# Antibody mutations against a Chromatiaceae UPF0235 protein

Target, UPF0235 protein SAMN05421783_105144 (possibly one domain of it): MELTLRVKPRAPKDAFIGPDGDHYRVAIKAPPVEGKGNMALRKFIADAFGVAPSKVSVIGGEQSRYKRLRIQAPRSFPIPVKPRSQ

Starting antibody Fv: VH: QVQLVQSGAEVKKPGSSVKVSCKASGYTYKHSSAHWVRQAPGQGLEWIGYILLQTGGAEYNQKFKDKATITADESTNTAYMELSSLRSEDTAVYYCARPPYGLEYWGQGTLVTVSS VL: DIQMTQSPSTLSASVGDRVTITCSASSSVEYVHWYQQKPGKAPKLLIYTTDELESGVPARFSGSGSGTEFTLTISSLQPDDFATYYCHQNQYSPLTFGQGTKVEVK

The predicted pose of the binder on its target:
Amino acid sequence: MELTLRVKPRAPKDAFIGPDGDHYRVAIKAPPVEGKGNMALRKFIADAFGVAPSKVSVIGGEQSRYKRLRIQAPRSFPIPVKPRSQ
Amino acid sequence: QVQLVQSGAEVKKPGSSVKVSCKASGYTYKHSSAHWVRQAPGQGLEWIGYILLQTGGAEYNQKFKDKATITADESTNTAYMELSSLRSEDTAVYYCARPPYGLEYWGQGTLVTVSS
Amino acid sequence: DIQMTQSPSTLSASVGDRVTITCSASSSVEYVHWYQQKPGKAPKLLIYTTDELESGVPARFSGSGSGTEFTLTISSLQPDDFATYYCHQNQYSPLTFGQGTKVEVK
């Protein structure tokens, strides 16, 4: 399962915000420091989709607020995603 | 003991609007969202849309984007759906439902009848 | 949109029969969920993520499949199992349901 996200760093808490075109907006409490932001994002997504953080990887946009994540074997579905067009 | 309780049945005239409520109790899932699903008499299930209670972020099935407006009140754990410009084909049972495992928890349904 | 197509639309069966319902998705999904609905009642979740039983669901219900093809099986039909069954995907927007399969007394 793949997610296409727009990350808002330095938020007061981790939360899904809502859809935004081809992306889903997500707030992450962590600062936008390389590695820390991605780790916090992976933990938030893993918890939300009911998997261990090791099942969540950043597969695109590692240095960008526009990220693509892969989730292996999600157990819960807090949000629906838009299908990829290809 | 999760329970979703919806507002009572409504009988409406064409051209009017209706607002259905759905209050959750015992629901502790931290990614709180509320979905609305309709079932016309003798028909299957159609997803209308959802809202995130924390942010008000919502998404609609395009079929219903000009018909339904979904809102929520996080402090009361209550979701609402307003249907506008009612027509006879809007007659259906409307369900609210909540994750995490699929649409795991369902309200009892609200019958909305639109007749002259 | 991902269409979910169930087969058969109606199934006549007797108590004790093995019942199999098929759900076909128009494009690949990770999982499907299965619901039971009786007249005048809300849908009830039976199976989530293809093969996991919801709490309180009898072990005679099972699910399997992957990709575009999924099945619900009732190993030995009981009187309480006469109902309409729906498959559902909630991974992709818009969320979609199968058209339903009515399991009725033969």
């Amino acid at each position: 399962m793949e997610l296409t996200l727009r990350v808002k760093p330095r938020a007061p808490k981790d939360a899904f915000i809502g859809p935004d075109g081809d992306h889903y907006r997500v707030a992450i409490k962590a600062p936008p420091v390389e590695g820390k932001g991605n780790m916090a994002l992976r933990k938030f997504i893993a918890d939300a989709f009911g998997v261990a953080p090791s099942k969540v990887s950043v597969i695109g946009g590692e240095q960008s607020r526009y990220k693509r994540l892969r989730i292996q074997a999600p157990r819960s579905f807090p949000i629906p995603v838009k299908p990829r067009s290809q | 003991q999760v329970q979703l309780v919806q507002s009572g049945a409504e009988v409406k005239k064409p051209g009017s609007s209706v607002k259905v409520s759905c209050k959750a109790s015992g629901y502790t899932y931290k990614h709180s969202s509320a979905h609305w699903v309709r079932q016309a008499p003798g028909q299957g299930l159609e997803w209308i849309g959802y809202i995130l209670l924390q942010t008000g972020g919502a998404e609609y099935n395009q079929k219903f984007k000009d018909k339904a407006t979904i809102t929520a009140d996080e402090s009361t754990n209550t979701a609402y759906m307003e249907l506008s410009s009612l027509r006879s084909e809007d007659t259906a049972v409307y369900y609210c439902a909540r994750p995490p495992y699929g649409l795991e928890y369902w309200g009892q349904g609200t019958l909305v009848t639109v007749s002259s | 949109d991902i269409q979910m197509t169930q087969s058969p639309s109606t199934l006549s069966a007797s108590v004790g029969d093995r019942v199999t319902i098929t759900c076909s998705a128009s494009s690949s999904v990770e999982y499907v969920h299965w619901y039971q609905q009786k007249p005048g009642k809300a849908p009830k979740l039976l199976i989530y993520t293809t093969d996991e039983l919801e709490s309180g669901v009898p072990a005679r219900f099972s699910g399997s499949g992957s990709g575009t093809e999924f099945t619900l099986t009732i190993s030995s039909l009981q009187p309480d199992d006469f109902a309409t069954y729906y498959c559902h995907q909630n991974q992709y927007s818009p969320l979609t349901f199968g058209q339903g399969t009515k399991v009725e007394v033969k």

The site spans target helix residues F44, D47 and A48, strand residues including M1, F16, I17 and Y24, and a loop from A73 to P83. Antibody residues are marked HC (heavy chain) or LC (light chain), and unmarked residues are the target's. Numbering is sequential along each chain.

All structures and effects reported here are computed, not measured. Each variant is made from and compared with the baseline, the best design so far.

## LC CDR3 and HC CDR1

Does LC Y92→N outperform the baseline in predicted binding?

Result: No, it is about on par. The CDR3 tyrosine lies against V81 and P83, while the smaller asparagine keeps only P83. New contacts from HC P100 to S76 and LC T49 to F77 may compensate. The baseline stays.

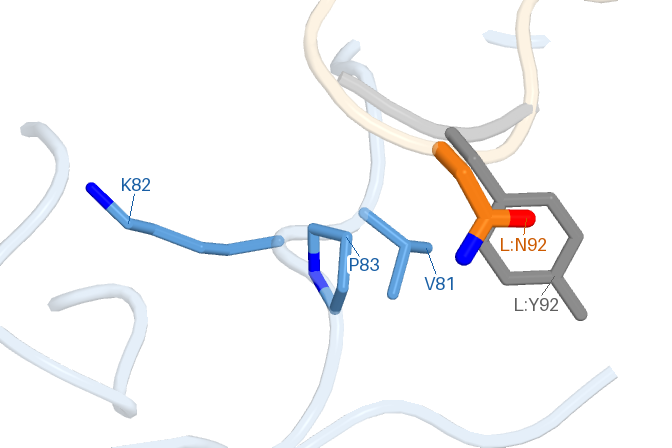
LC Y92→N near target V81, K82 and P83, with the old side chain gray, the new one orange and the target's residues blue. In every panel, a dashed line is a polar contact in that particular model; the text goes by what most predictions agree on, which may be fewer bonds.

Is predicted binding gained or reduced with HC Y29→V, HC H31→M, HC T55→Y and LC N90→W?

Result: Greatly reduced. In the baseline, HC Y29 and HC T55 hydrogen-bond to the backbones of A48 and I17, HC H31 sits among F16, F44, A48 and P78, and LC N90 touches F77. The variant cannot be placed reliably, and no single mutation can be blamed.

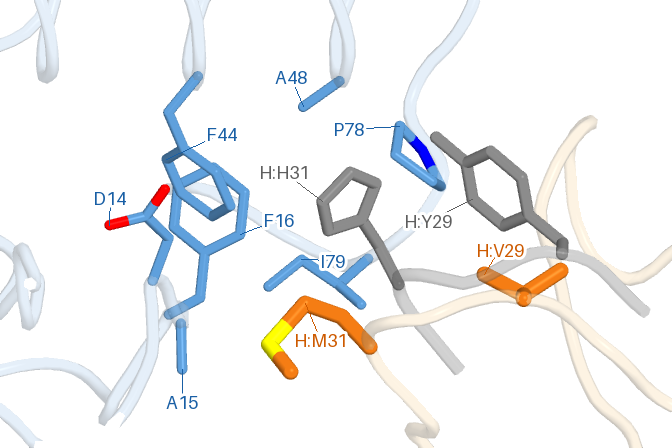
HC H31→M and HC Y29→V near target F16, F44, A48 and P78.

Which is predicted to bind more strongly, HC H31→F or the baseline?

Result: The variant appears stronger and becomes the baseline. Phenylalanine keeps the histidine's contacts with F16, F44, A48 and P78 and also reaches D47. This pocket is largely hydrophobic, so a nonpolar ring probably suits it better than a polar one.

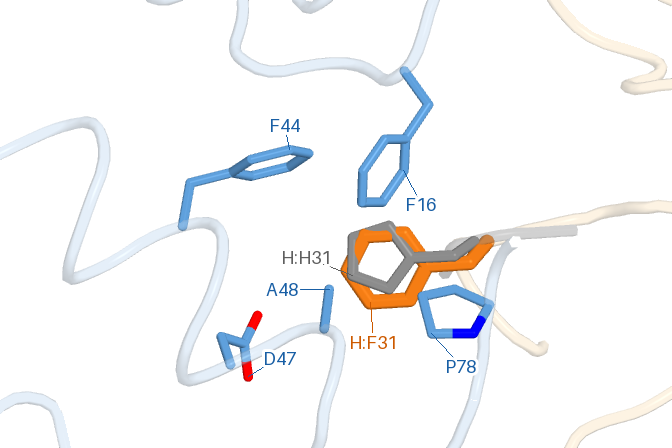
HC H31→F with target F16, F44, D47, A48 and P78.

## Around target P80 and V81

Is LC S93→D expected to outperform the baseline?

Result: No, it falls far short. Like serine, aspartate rests on P80 and forms a backbone hydrogen bond with V81. It also gains a salt bridge to K82, as does HC E59, while LC Y31 loses a hydrogen bond to P74. The contacts do not explain so large a drop, though placing a charge against P80 may be costly.

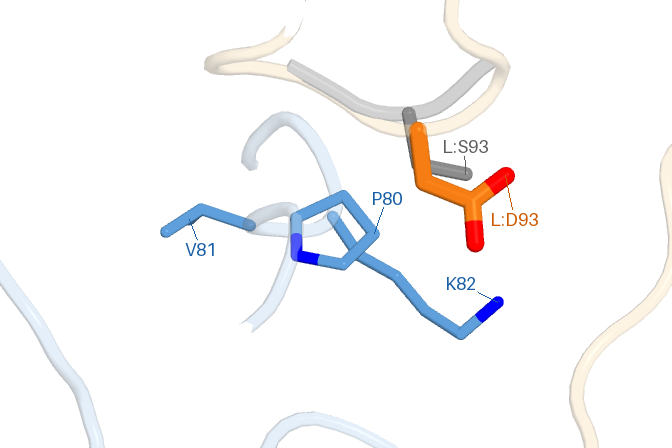
LC S93→D beside target P80, V81 and K82.

Does modelled binding rise or fall with LC Q91→Y?

Result: It falls sharply. This CDR3 glutamine touches M1 and F77, and its backbone pairs with that of V81. The variant has no dependable bound structure. A rigid ring may fit poorly where the flexible glutamine lies.

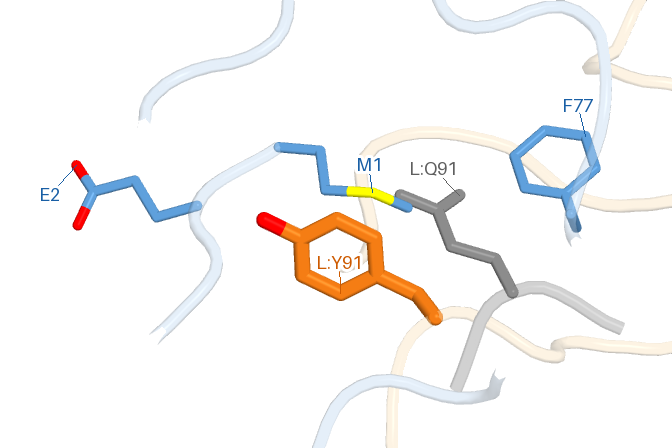
LC Q91→Y near target M1, E2 and F77.

How does a variant with HC L52→I, HC E59→I, LC E52→V and LC Y92→Q rank in predicted binding?

Result: The baseline is far stronger. HC L52 normally meets F16 and Y24, HC E59 grazes Y24, P80 and K82, and LC Y92 covers V81 and P83. Valine cannot form the salt bridge that LC E52 makes with R75, but with four mutations and an uncertain placement, the cause stays open.

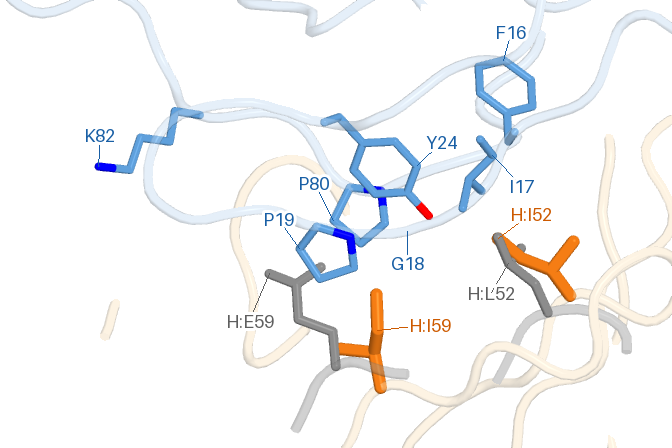
HC L52→I and HC E59→I near target F16, Y24, P80 and K82.

Do HC A34→S, HC Y101→F, LC V32→S and LC S93→T together outperform the baseline in predicted binding?

Result: Yes, and all four are carried forward. LC T93 keeps the P80 contact and V81 backbone bond while adding a methyl group. HC F101, in CDR3, now brushes R75. HC 34 and LC 32 have no lasting target contact before or after. No variant isolates any of these mutations, so the credit belongs to the set.

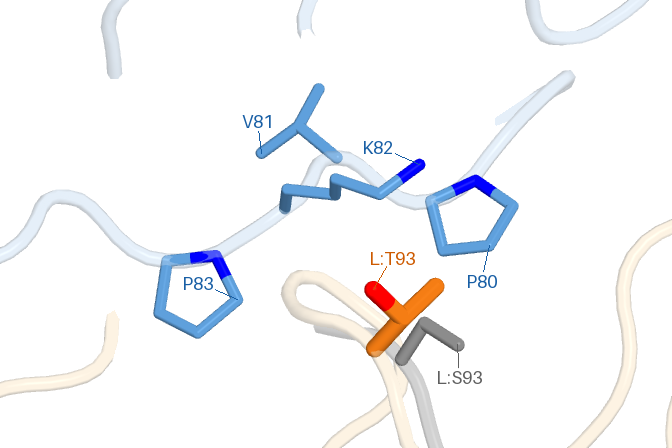
LC S93→T beside target P80, V81, K82 and P83.

## The F16 patch and the target's long loop

Is predicted binding gained or reduced with HC F31→V, HC L52→V, LC Q91→M and LC Y92→I?

Result: Heavily reduced, and the binding mode is unresolved. Both valines shorten side chains that meet F16, possibly leaving gaps. The LC mutations simultaneously alter contacts with M1, F77, V81 and P83, so the effects cannot be separated.

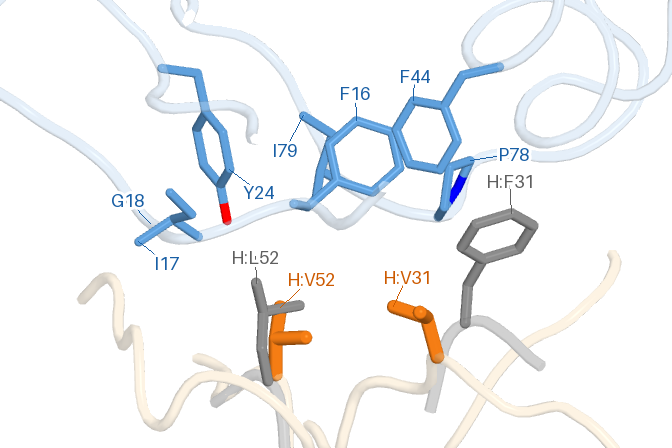
HC F31→V and HC L52→V, overlaid on the earlier pose, near target F16, Y24, F44 and P78.

Which should bind more strongly, the baseline or a variant with HC F31→L, HC L52→K, HC Q54→P and LC E30→D?

Result: The baseline, by a wide predicted margin. The variant removes the pocket's ring, puts a charge where leucine meets F16 and Y24, and introduces proline near K13 and A15. It also shortens LC E30, which hydrogen-bonds to the M1 backbone. Any of these could matter, and no trustworthy complex emerges.

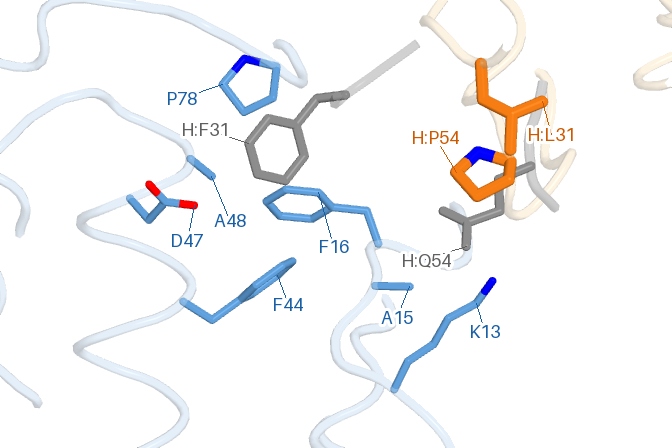
HC F31→L and HC Q54→P, overlaid on the earlier pose, near target K13, A15, F16 and F44.

Does LC Y92→M beat the baseline in modelled binding?

Result: No, it does far worse. Methionine still contacts V81 and P83, and LC Y31 gains a contact with A73, so the contacts leave the loss unexplained. Since asparagine was tolerated on the starting design, a simple need for a ring does not explain it either.

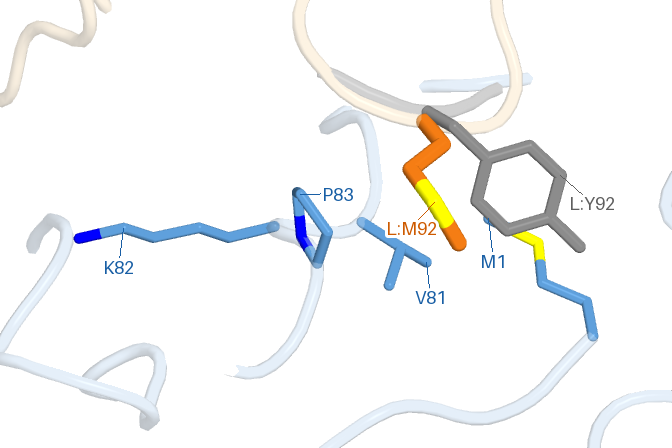
LC Y92→M near target V81, K82 and P83.

Is binding expected to strengthen or weaken with LC N90→Y?

Result: It weakens greatly. Tyrosine keeps this CDR3 position's contact with F77 and adds a hydrogen bond to the F77 backbone. The extra bulk may strain the fit, although the contacts themselves show no problem.

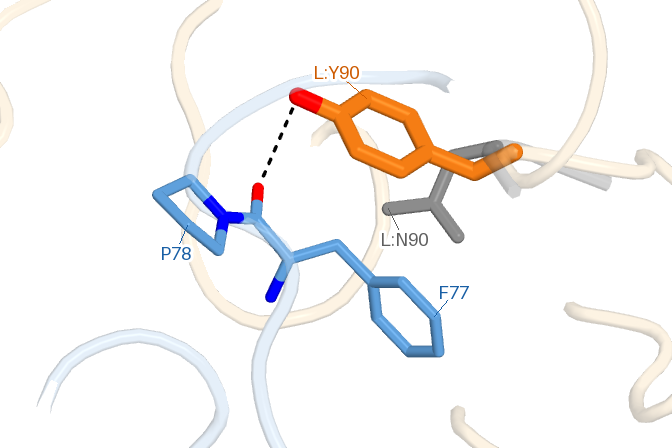
LC N90→Y beside target F77 and P78.

How does HC Y29→Q rank against the baseline in predicted binding?

Result: The baseline is much stronger. This CDR1 tyrosine only skims A48, S76 and P78, and glutamine holds no steady contact. The drop is large for such light contacts, so the ring may also support the loop carrying HC F31.

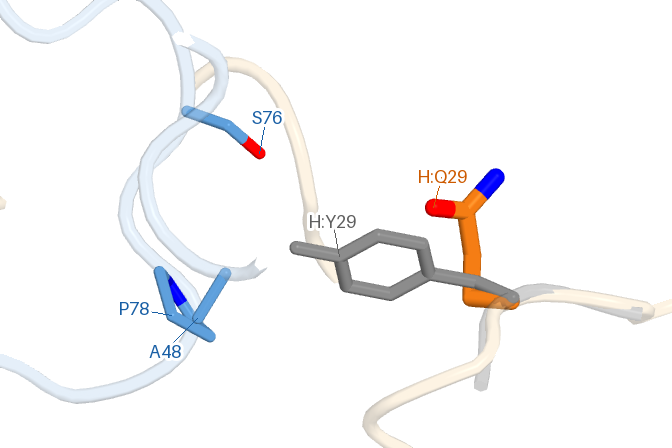
HC Y29→Q near target A48, S76 and P78.

## Target P80 and its neighbours

Is LC T93→M predicted to outperform the baseline?

Result: No, it underperforms by a large margin. The P80 contact and V81 backbone bond remain, but HC Y50 loses its hydrogen bond to Y24. Because HC Y50 also rests on P80, the longer side chain may disturb their shared packing.

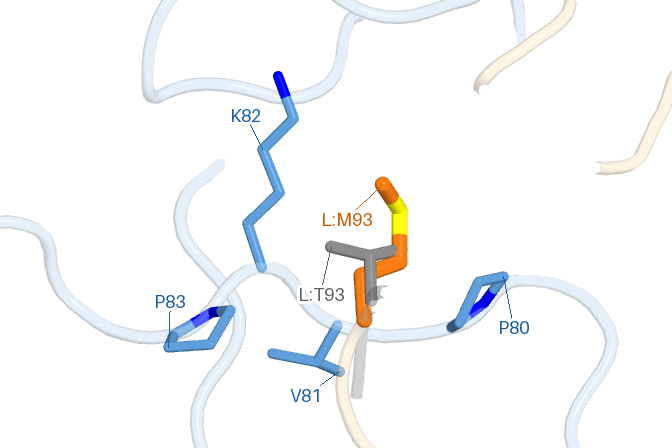
LC T93→M beside target P80, V81, K82 and P83.

Is predicted binding gained or reduced with LC T93→I?

Result: Reduced, though less than with methionine. Isoleucine retains threonine's contacts and adds packing against V81. HC Y50 picks up I79 but again loses its bond to Y24. Branching like threonine's seems insufficient without its small size or hydroxyl.

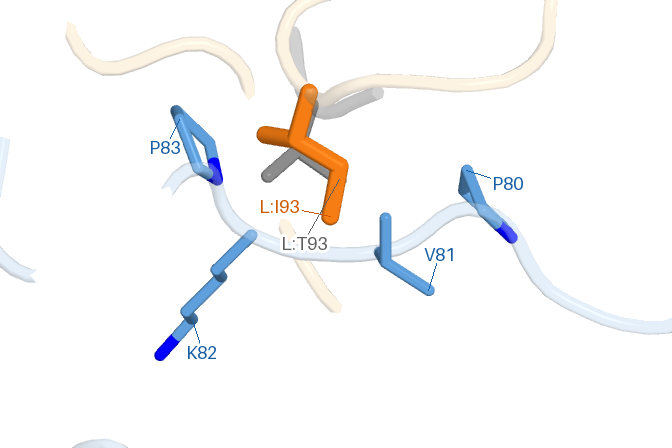
LC T93→I beside target P80, V81, K82 and P83.

Which is modelled to bind more strongly, LC T93→D or the baseline?

Result: The baseline, by far. The threonine against P80 gives way to a charged group, and this time no reliable placement is found. Aspartate's second poor showing supports the inference that this position prefers a small, neutral residue.

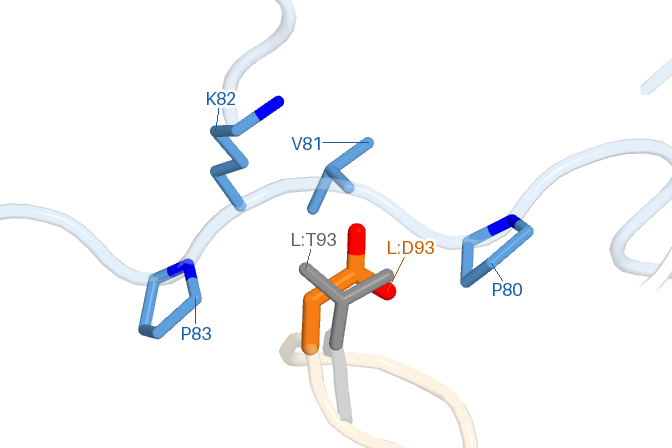
LC T93→D, overlaid on the earlier pose, near target P80, V81 and K82.

Do HC F31→I, HC Y50→F, LC N90→Q and LC Y92→D together outperform the baseline in predicted binding?

Result: No, they fall far below it, with an uncertain bound structure. The variant loses the pocket's ring and the HC Y50 hydroxyl that bonds to Y24. It also lengthens the side chain at F77 and puts a charge by V81 and P83. Their separate costs are unknown.

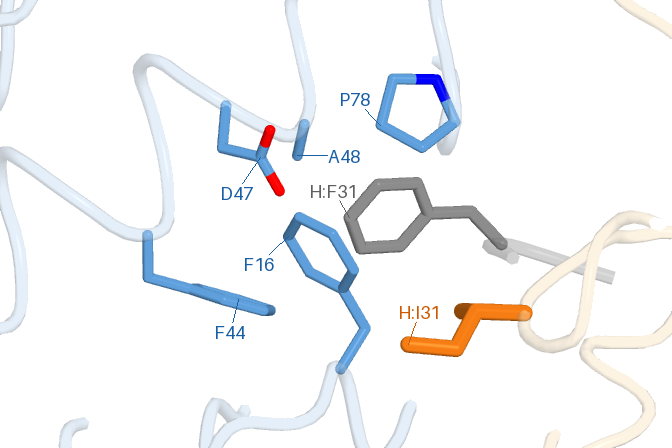
HC F31→I, overlaid on the earlier pose, near target F16, F44, A48 and P78.

## LC CDR1

Does predicted binding rise or fall with LC Y31→V?

Result: It rises, and the variant becomes the baseline. Tyrosine lies against P74 and F77 and hydrogen-bonds to the P74 backbone, whereas valine only brushes R75 and F77. Lost contacts do not explain a gain, but a smaller side chain may let the target loop settle more comfortably.

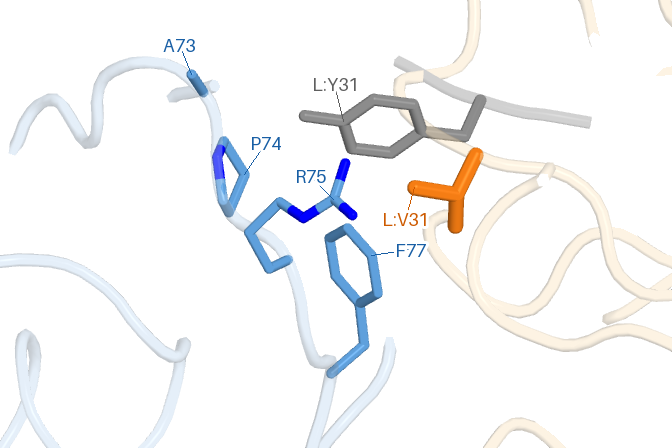
LC Y31→V near target A73, P74, R75 and F77.

How does LC V29→I rank against the baseline in predicted binding?

Result: They look equivalent, and the baseline stays. Neither side chain makes steady contact with the target, which is consistent with one added carbon changing little.

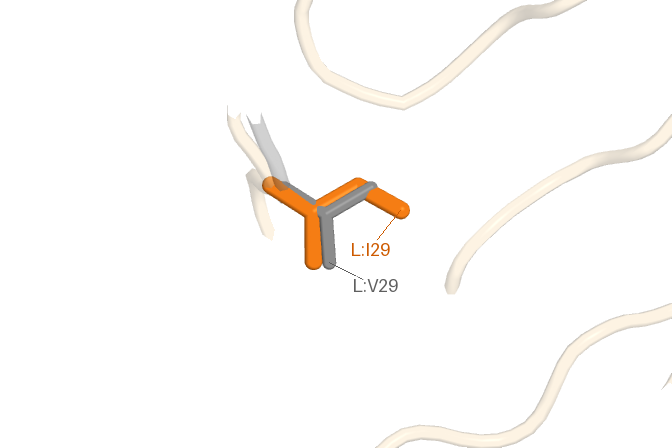
LC V29→I, with no target residue close enough to be drawn.

## The whole interface

The best design overall carries HC H31→F, HC A34→S, HC Y101→F, LC Y31→V, LC V32→S and LC S93→T. It is predicted to bind far better than the start, with a confidently modelled interface.

Final sequence: VH: QVQLVQSGAEVKKPGSSVKVSCKASGYTYKFSSSHWVRQAPGQGLEWIGYILLQTGGAEYNQKFKDKATITADESTNTAYMELSSLRSEDTAVYYCARPPFGLEYWGQGTLVTVSS VL: DIQMTQSPSTLSASVGDRVTITCSASSSVEVSHWYQQKPGKAPKLLIYTTDELESGVPARFSGSGSGTEFTLTISSLQPDDFATYYCHQNQYTPLTFGQGTKVEVK

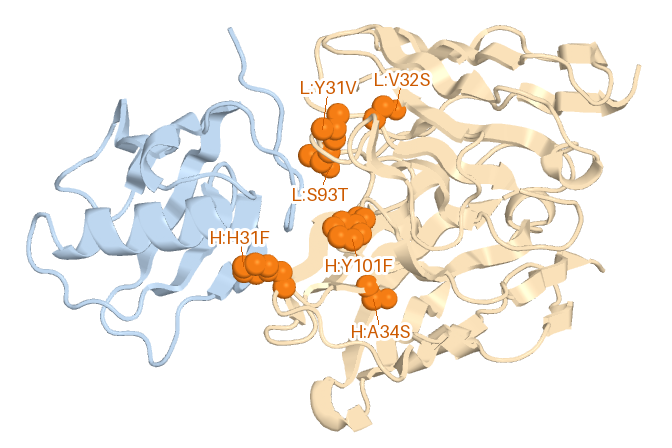
The final complex, with the target pale blue, the antibody pale orange and side chains that differ from the start as orange spheres.

On the heavy chain, the predictions favor phenylalanine at HC 31 in the pocket formed by F16, F44, A48 and P78, with tyrosine kept at HC 29. The final model also uses HC K30 for a salt bridge to D47, HC L52 for packing against F16 and I17, and the hydroxyl-bearing HC Y50 and HC T55 for hydrogen bonds to Y24 and the I17 backbone.

On the light chain, they favor backbone pairing of LC 91 and LC 93 with V81, and a small hydroxyl side chain at LC 93 against P80. Near F77 they prefer modest bulk: valine at LC 31, asparagine at LC 90 and glutamine at LC 91. Tyrosine suits LC 92, where asparagine is about equal on the starting design.

The predictions argue against tyrosine at LC 90 or LC 91, methionine at LC 92, and charged or larger hydrophobic residues at LC 93. Every variant that replaces several interface residues at once is predicted to bind far worse, and an added hydrogen bond or salt bridge is no assurance of improvement.